Scientist: The target is a bacterial SnoaL-like polyketide cyclase: MTNKELIKSFFYEGYGNKNYNFVLEHVAKDYVDHSPAGARSNEDAVGILKCVSNMFEGMNVEIMDIFEENGMVATRVKYDAIHAGECMGIQATGRHITFEALENFKIENGKIVESWGYWPNKEIEQLLQL

The starting design is a 68-residue minibinder: MEELYKKIIKMSSKEVIEKAPEIFKDLKEEFGEDFDEYFEKEYNPKSPQDLVYFFIRAIRFLQKKRAQ

Co-folded model of the target and the binder:
């Protein structure tokens, strides 16, 4: 599996399919997530994904751009989902929302070891308040 | 601890705020000074969701540390 294929599979399996065993197998045990969620293990990554799955139903992830150099994979991804649970203090609206995010992943020995990613939280909050 | 972990993952903002004192107490009773050290180093939530993340990370980190 190439590094690009690994990252595509991570988005598909982790967010789309809720395949948390895939995440445990392909994210390092000492993984460092530089985002505000602050994961420090593959178990933390699974916990965060489970939280996300409680906020959003039917989540679909589309890779818009993907580039690799020297074990770093850079992505631009598009999320489509239904607001099905409480998020940012806003009760489930049932709205279909769409947003994009950027995320970079460092891969060593076929595992994600670090990531840098941010969701556009103010934009998402505005979409939920409409 | 596993049952607590599963409950925390499903908590809303209102629930986690209301139950936080009980969760802090349970973690302190379970992990003692290791929890105090973790709290001092890692506690910096800026939202109720950050508090959920803090609790689930704390449980997994401290369980792993104790097993070593």
């Amino acid at each position: 599996m190439t590094n690009k294929e690994l990252i595509k599979s991570f988005f598909y399996e982790g967010y789309g399919n809720k395949n948390y065993n895939f995440v445990l197998e392909h994210v390092a045990k000492d993984y460092v997530d530089h985002s505000p969620a602050g994961a420090r293990s593959n178990e933390d990554a699974v916990g965060i994904l489970k939280c996300v799955s409680n906020m959003f139903e039917g989540m679909n992830v589309e890779i818009m751009d993907i580039f690799e150099e020297n074990g770093m994979v850079a992505t631009r991804v598009k999320y489509d989902a239904i607001h099905a649970g409480e998020c940012m203090g806003i009760q489930a609206t049932g709205r279909h929302i769409t947003f994009e995010a950027l995320e970079n992943f460092k891969i060593e020995n076929g595992k994600i070891v670090e990531s840098w990613g941010y969701w556009p939280n103010k934009e998402i909050e505005q979409l939920l308040q409409l | 601890m596993e049952e607590l972990y599963k409950k925390i993952i499903k908590m809303s903002s209102k629930e986690v705020i209301e139950k936080a004192p009980e969760i802090f107490k349970d973690l302190k009773e379970e992990f003692g000074e290791d929890f105090d050290e973790y709290f001092e180093k890692e506690y910096n939530p800026k939202s109720p969701q950050d508090l959920v993340y803090f609790f689930i990370r704390a449980i997994r980190f401290l369980q792993k540390k104790r097993a070593q």

Where do they meet?

Colleague: The target offers a helical stretch from Glu43 to Met55, the loop from Pro36 to Ser41, and another loop carrying Glu86. The binder covers this site with helices 1 and 4, while the residues around the start of its helix 2 reach Glu86. These structures and all the binding effects, however plausible, are computed and not measured.

Scientist: What does Ile9Arg do in the binder's first helix?

Colleague: Computed binding goes down. Ile9 rests against target Lys50 and Cys51, and its backbone hydrogen-bonds to Asn54. With arginine, the binder has no reliable placement. A long, charged side chain probably fits poorly where a compact hydrocarbon meets cysteine and the stem of a lysine.

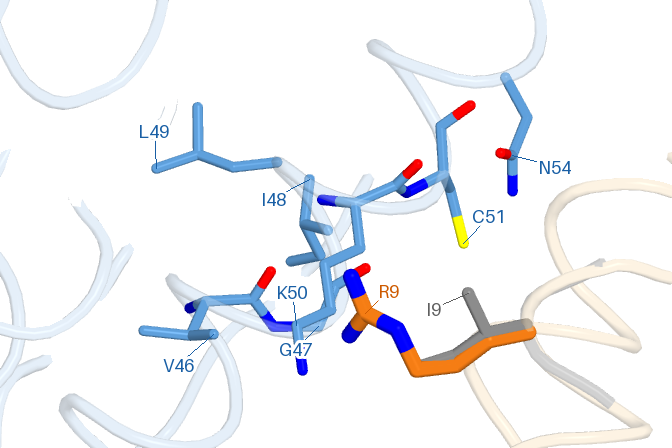
Ile9Arg is overlaid on the earlier pose near target Lys50, Cys51 and Asn54, with the old side chain gray, the new one orange and target residues blue. Each close-up shows one of several predicted models, with close polar atoms joined by dashes; only those that persist from model to model count as bonds in the text.

Scientist: And Tyr5Asn, a turn earlier?

Colleague: It ranks lower than the start. Tyr5 only grazes target Glu43 and Gly47, yet the pose becomes uncertain with asparagine. The large ring may cover the edge of the interface or support the binder's own helices in a way a small amide cannot.

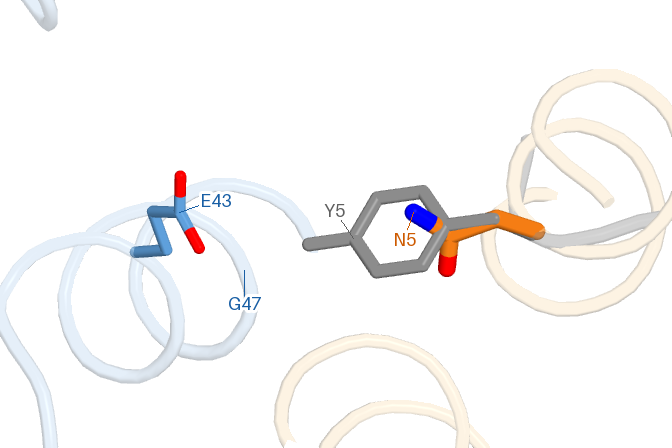
Tyr5Asn is overlaid on the earlier pose beside target Glu43 and Gly47.

Scientist: How about Val52Met in helix 4?

Colleague: Predicted affinity decreases. Valine makes light contact with target Cys51, and the methionine variant finds no dependable pose. There may be too little room for a longer, unbranched side chain, even a hydrophobic one.

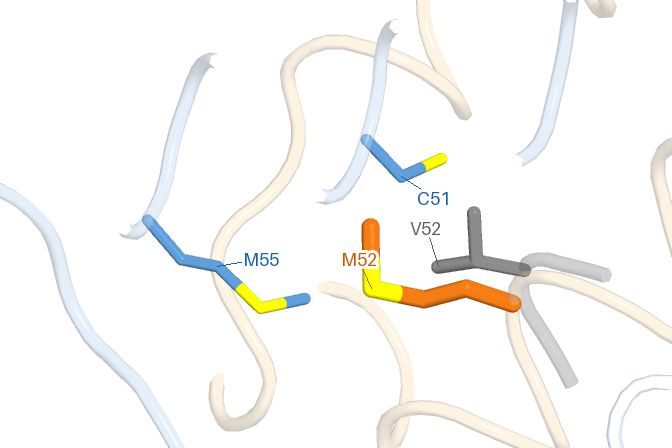
Val52Met is shown with target Cys51 and Met55.

Scientist: What happens with Lys10Ser/Ser12Lys, in helix 1 and the following loop?

Colleague: The pair ranks lower. In the start, Lys10 brushes target Asn54 and Ser12 sits against target Glu86. A lysine near that glutamate could in principle form a salt bridge, but no trustworthy pose emerges to support one. Either mutation could be responsible.

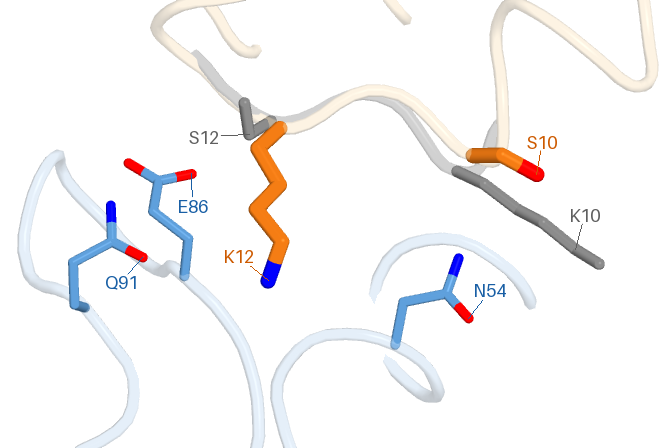
Lys10Ser/Ser12Lys is overlaid on the earlier pose near target Asn54, Glu86 and Gln91.

Scientist: And changing two tyrosines, with Tyr5Phe/Tyr53Arg?

Colleague: That sends computed binding down, and the docking is unresolved. Position 5, near target Glu43 and Gly47, loses only a hydroxyl. Position 53 in helix 4 trades a ring nestled against target Ala37, Ile48 and Cys51 for a positive charge. That looks the harsher change for a nonpolar patch, though the pair cannot separate them.

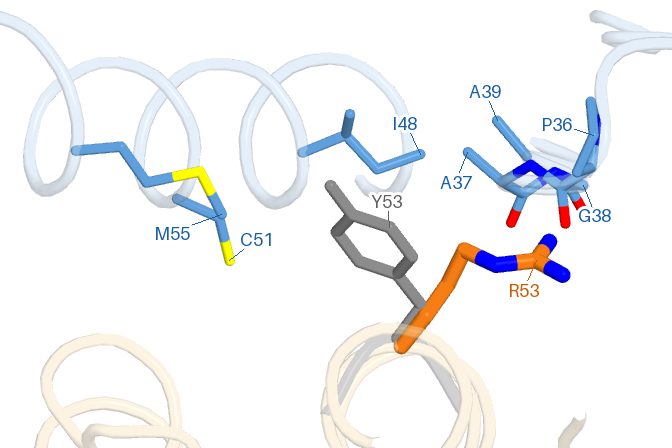
Tyr53Arg is overlaid on the earlier pose among target Ala37, Ile48 and Cys51.

Scientist: What about Arg60Met, farther along helix 4?

Colleague: Predicted affinity decreases, so the start remains the running best. Arg60 lies against target Glu43, and methionine leaves the binder without a clear position. It keeps much of the length but drops the charge, which suggests that this acidic part of the target prefers a positive neighbor.

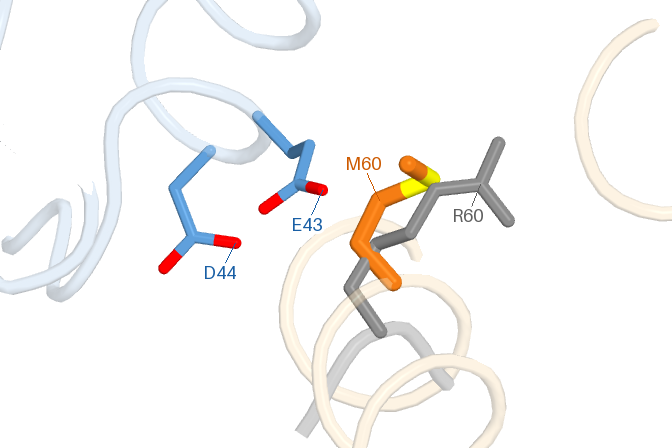
Arg60Met is shown beside target Glu43 and Asp44.

Scientist: How does Asp50Gln fare, near the start of that helix?

Colleague: Computed binding goes up sharply, and this variant becomes the running best. Both aspartate and glutamine only skim target Pro36, so the contacts don't explain the gain.

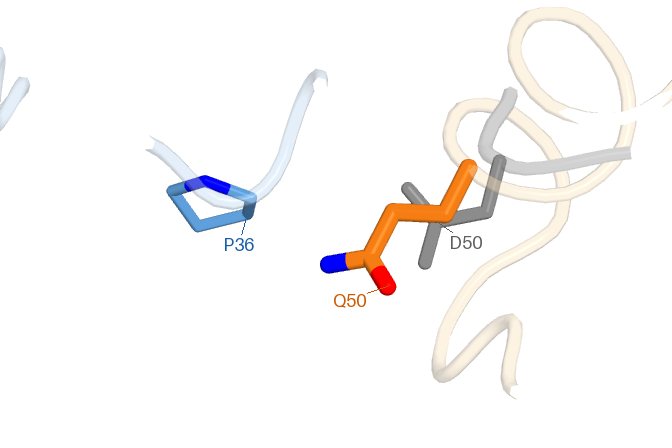
Asp50Gln is shown next to target Pro36.

Scientist: With Gln50 carried forward, what does Lys10Asn do?

Colleague: It ranks far lower. Lys10 has just a glancing contact with target Asn54, but the asparagine variant cannot be placed reliably. Asparagine is less favorable in helices than lysine, so the cost may lie in the shape of helix 1, or in the lost reach and charge.

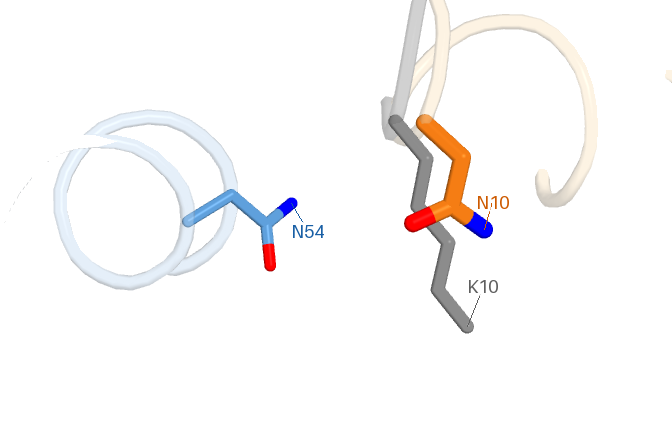
Lys10Asn is overlaid on the earlier pose by target Asn54.

Scientist: And Ser13His, in helix 2?

Colleague: Predicted affinity decreases steeply. Ser13 holds target Glu86 with two hydrogen bonds, one from its backbone and one from its side chain. Histidine yields no convincing pose. Serine's small hydroxyl probably lets the carboxylate approach the backbone, where a bulkier group would obstruct it.

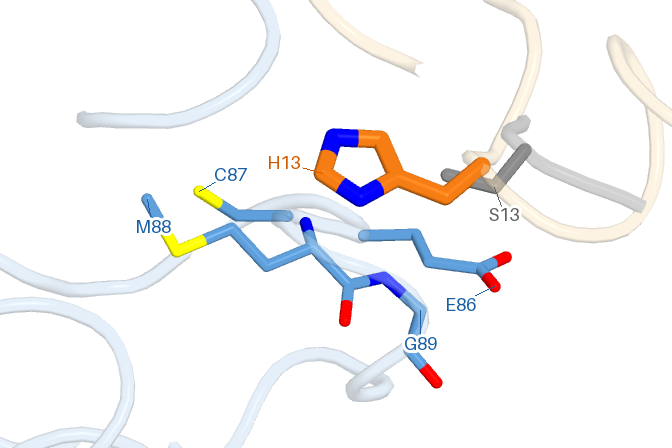
Ser13His is shown with the target loop from Glu86 to Gly89.

Scientist: What comes of Lys64Arg, toward the end of helix 4?

Colleague: Predicted affinity increases, and Arg64 joins Gln50 in the running best. The lysine scarcely reaches target Lys29, a like charge, whereas arginine forms a salt bridge with target Glu43. Since both binder residues are positive, the benefit likely comes from arginine's reach and its broad guanidinium group, which pairs well with a carboxylate.

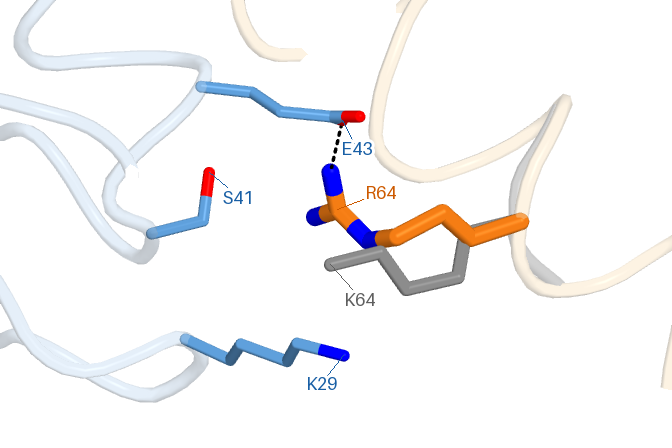
Lys64Arg is shown with target Lys29, Ser41 and Glu43.

Scientist: What about Tyr53Phe/Ile56Arg, both in helix 4?

Colleague: Computed binding goes down a long way, with no settled pose. Phenylalanine retains the ring that meets target Ala37, Ile48 and Cys51. Ile56 lies over target Gly47, where the absence of a side chain lets the helices approach closely. Arginine could disrupt that fit, but the lost tyrosine hydroxyl may matter too.

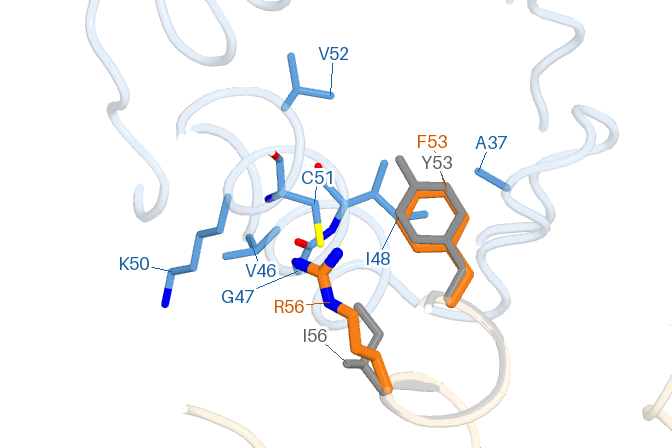
Tyr53Phe/Ile56Arg is overlaid on the earlier pose near target Ala37, Gly47, Ile48 and Cys51.

Scientist: And Lys6Glu/Val52Ile, in helices 1 and 4?

Colleague: This variant ranks higher, and both mutations enter the running best. Lys6 has no lasting target contact, while glutamate forms a salt bridge with target Lys50, replacing a possible repulsion. Isoleucine keeps valine's branching and its faint contact with target Cys51, adding one carbon. The gain could come from either change or both.

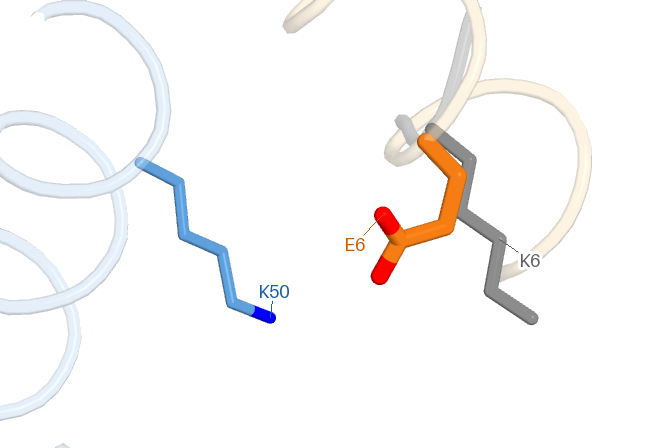
Lys6Glu is shown facing target Lys50.

Scientist: How does Ser13Lys/Arg64Tyr compare?

Colleague: It ranks far lower, and its placement is uncertain. It removes both the serine that hydrogen-bonds to target Glu86 and the arginine that pairs with target Glu43. Lysine probably cannot copy serine's close geometry despite its complementary charge, and neutral tyrosine cannot form a salt bridge. Their shares of the loss are unknown.

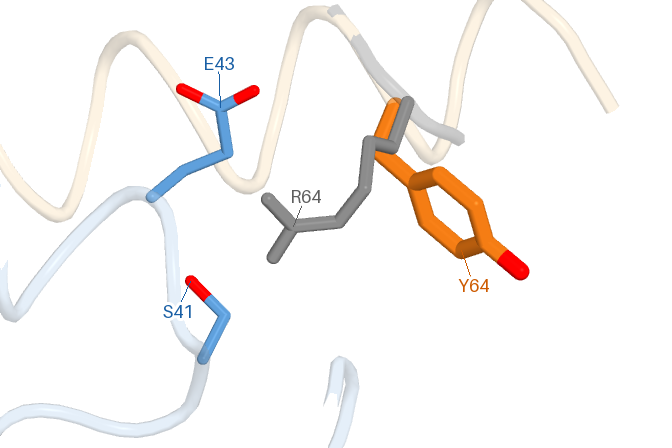
Arg64Tyr is shown near target Ser41 and Glu43.

Scientist: What does Glu6Asp/Ser12Ala do?

Colleague: Computed binding stays about level, so the running best keeps Glu6 and Ser12. Alanine sits against target Glu86 as serine does, suggesting that this hydroxyl is dispensable. The shorter aspartate loses the bridge to target Lys50. That bridge may therefore be worth little, unless alanine compensates for it.

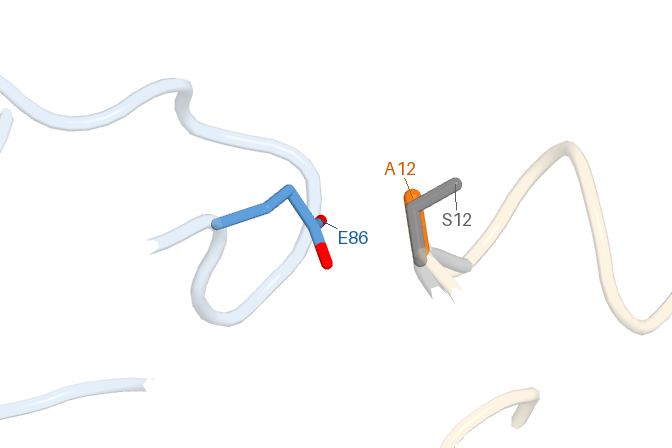
Ser12Ala is shown beside target Glu86.

Scientist: And Tyr53Glu by itself?

Colleague: There is a large decrease in predicted affinity. Glutamate still meets target Ala37 but loses Ile48 and Cys51, and elsewhere binder Ser12 loses its contact with target Glu86. The nonpolar patch seems to need a broad, uncharged side chain, and removing it may shift the binder as a whole.

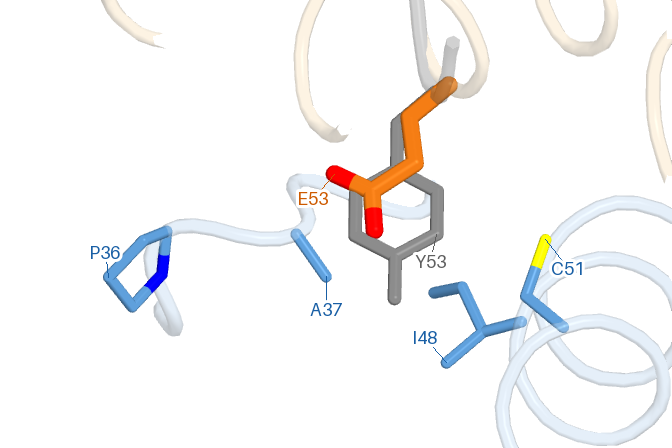
Tyr53Glu is shown with target Pro36, Ala37, Ile48 and Cys51.

Scientist: What happens with Gln50Glu?

Colleague: It ranks about the same, and Gln50 stays. The slight contact with target Pro36 persists. Glutamate restores the original aspartate's charge at no clear cost, so charge removal is unlikely to explain the earlier gain. Glutamine and glutamate are both longer than aspartate and better suited to helices, and either property could matter.

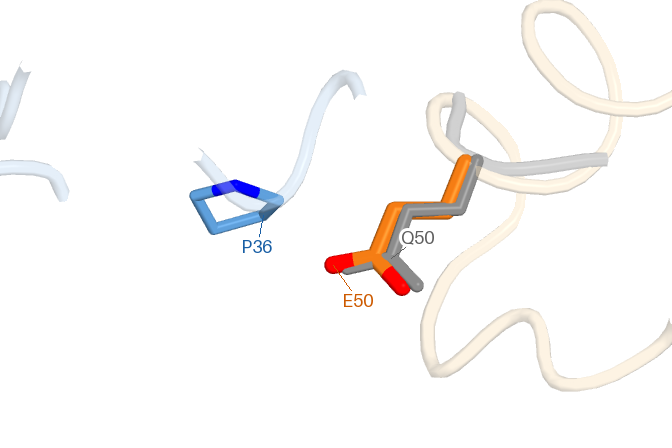
Gln50Glu is shown next to target Pro36.

Scientist: Back in helix 1, what about Tyr5Arg?

Colleague: Computed binding goes down heavily. Tyrosine's light contacts with target Glu43 and Gly47 give way to an ill-defined pose. Offering a positive charge to the nearby acidic residues apparently cannot make up for the ring.

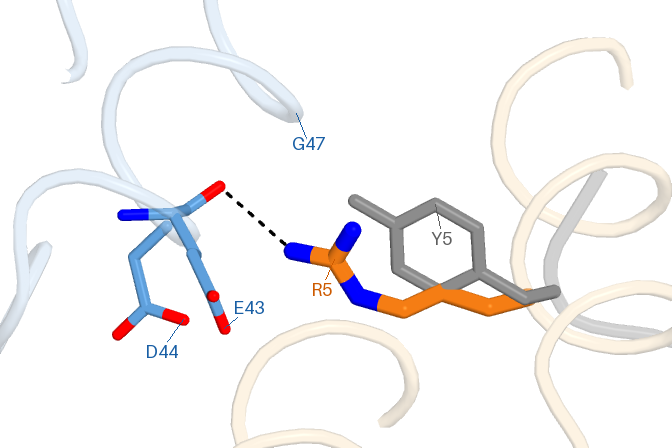
Tyr5Arg is shown with target Glu43, Asp44 and Gly47.

Scientist: And Phe39Lys, in helix 3?

Colleague: Predicted affinity is essentially unchanged, and the mutation is not kept. Neither residue makes a steady contact with the target, which may be why such a different side chain is tolerated.

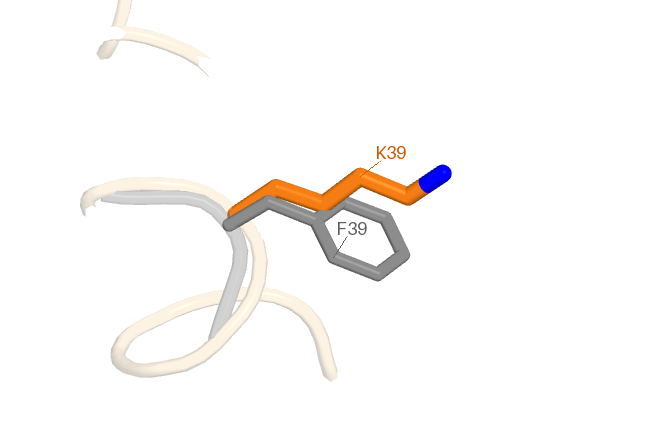
Phe39Lys is shown with no target residue close enough to draw.

Scientist: How does Tyr5Gln fare?

Colleague: It ranks far lower than the running best. Like asparagine and arginine, glutamine leaves the binder without a reliable pose. Tyrosine's marginal contacts with target Glu43 and Gly47 hardly explain this, but the pattern suggests that its aromatic bulk helps hold the binding face in shape.

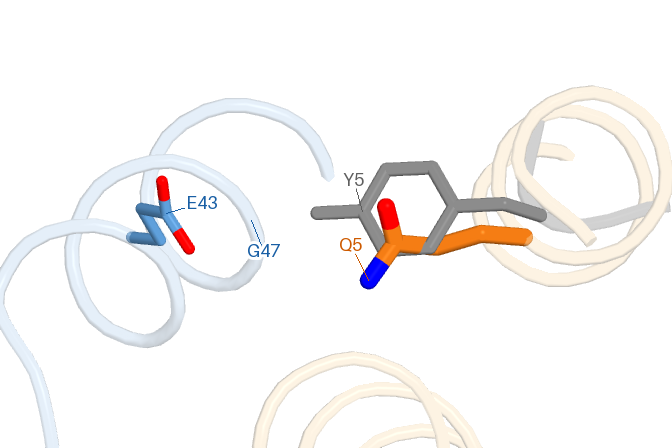
Tyr5Gln is shown beside target Glu43 and Gly47.

Scientist: Which design ranks highest overall?

Colleague: The one carrying Lys6Glu/Asp50Gln/Val52Ile/Lys64Arg. It ranks far higher than the start, and its interface is predicted with confidence. Its sequence is: MEELYEKIIKMSSKEVIEKAPEIFKDLKEEFGEDFDEYFEKEYNPKSPQQLIYFFIRAIRFLQRKRAQ

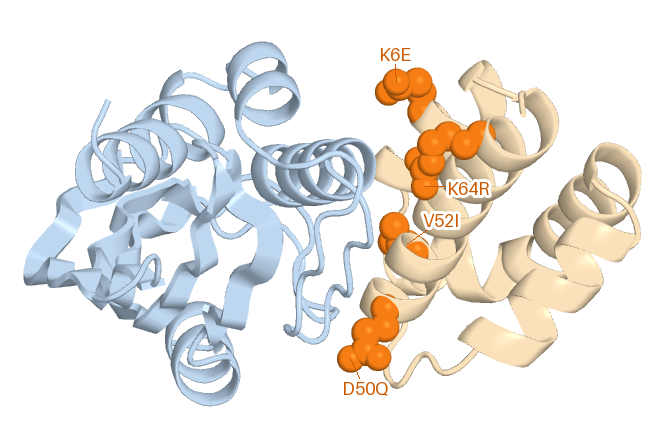
The final complex is shown with the target pale blue, the binder pale orange and the side chains that differ from the start as orange spheres.

Scientist: So what does this target want from a binder?

Colleague: The predictions favor a nonpolar center, with binder Ile9 against target Lys50 and Cys51, Tyr53 against target Ala37, Ile48 and Cys51, and Ile56 over target Gly47. Around it, they favor a small hydrogen-bonding serine at binder position 13 for target Glu86, and arginines at 60 and 64 for target Glu43. Binder Arg57 hydrogen-bonds to the backbone of target Ala37 and Gly38, and binder Gln49 rests on target Met55, though no variant tests either.

Binder positions with little contact matter as well. The predictions prefer tyrosine at 5, lysine at 10, glutamine or glutamate over aspartate at 50, and a branched hydrophobic residue at 52. An acidic residue at 6 and a small one at 12 fit, although both are tested only in pairs. The changes to avoid, by these predictions, are putting charge into the nonpolar center, adding bulk at 13, replacing the ring at 5 with a polar chain, and removing positive charge opposite target Glu43.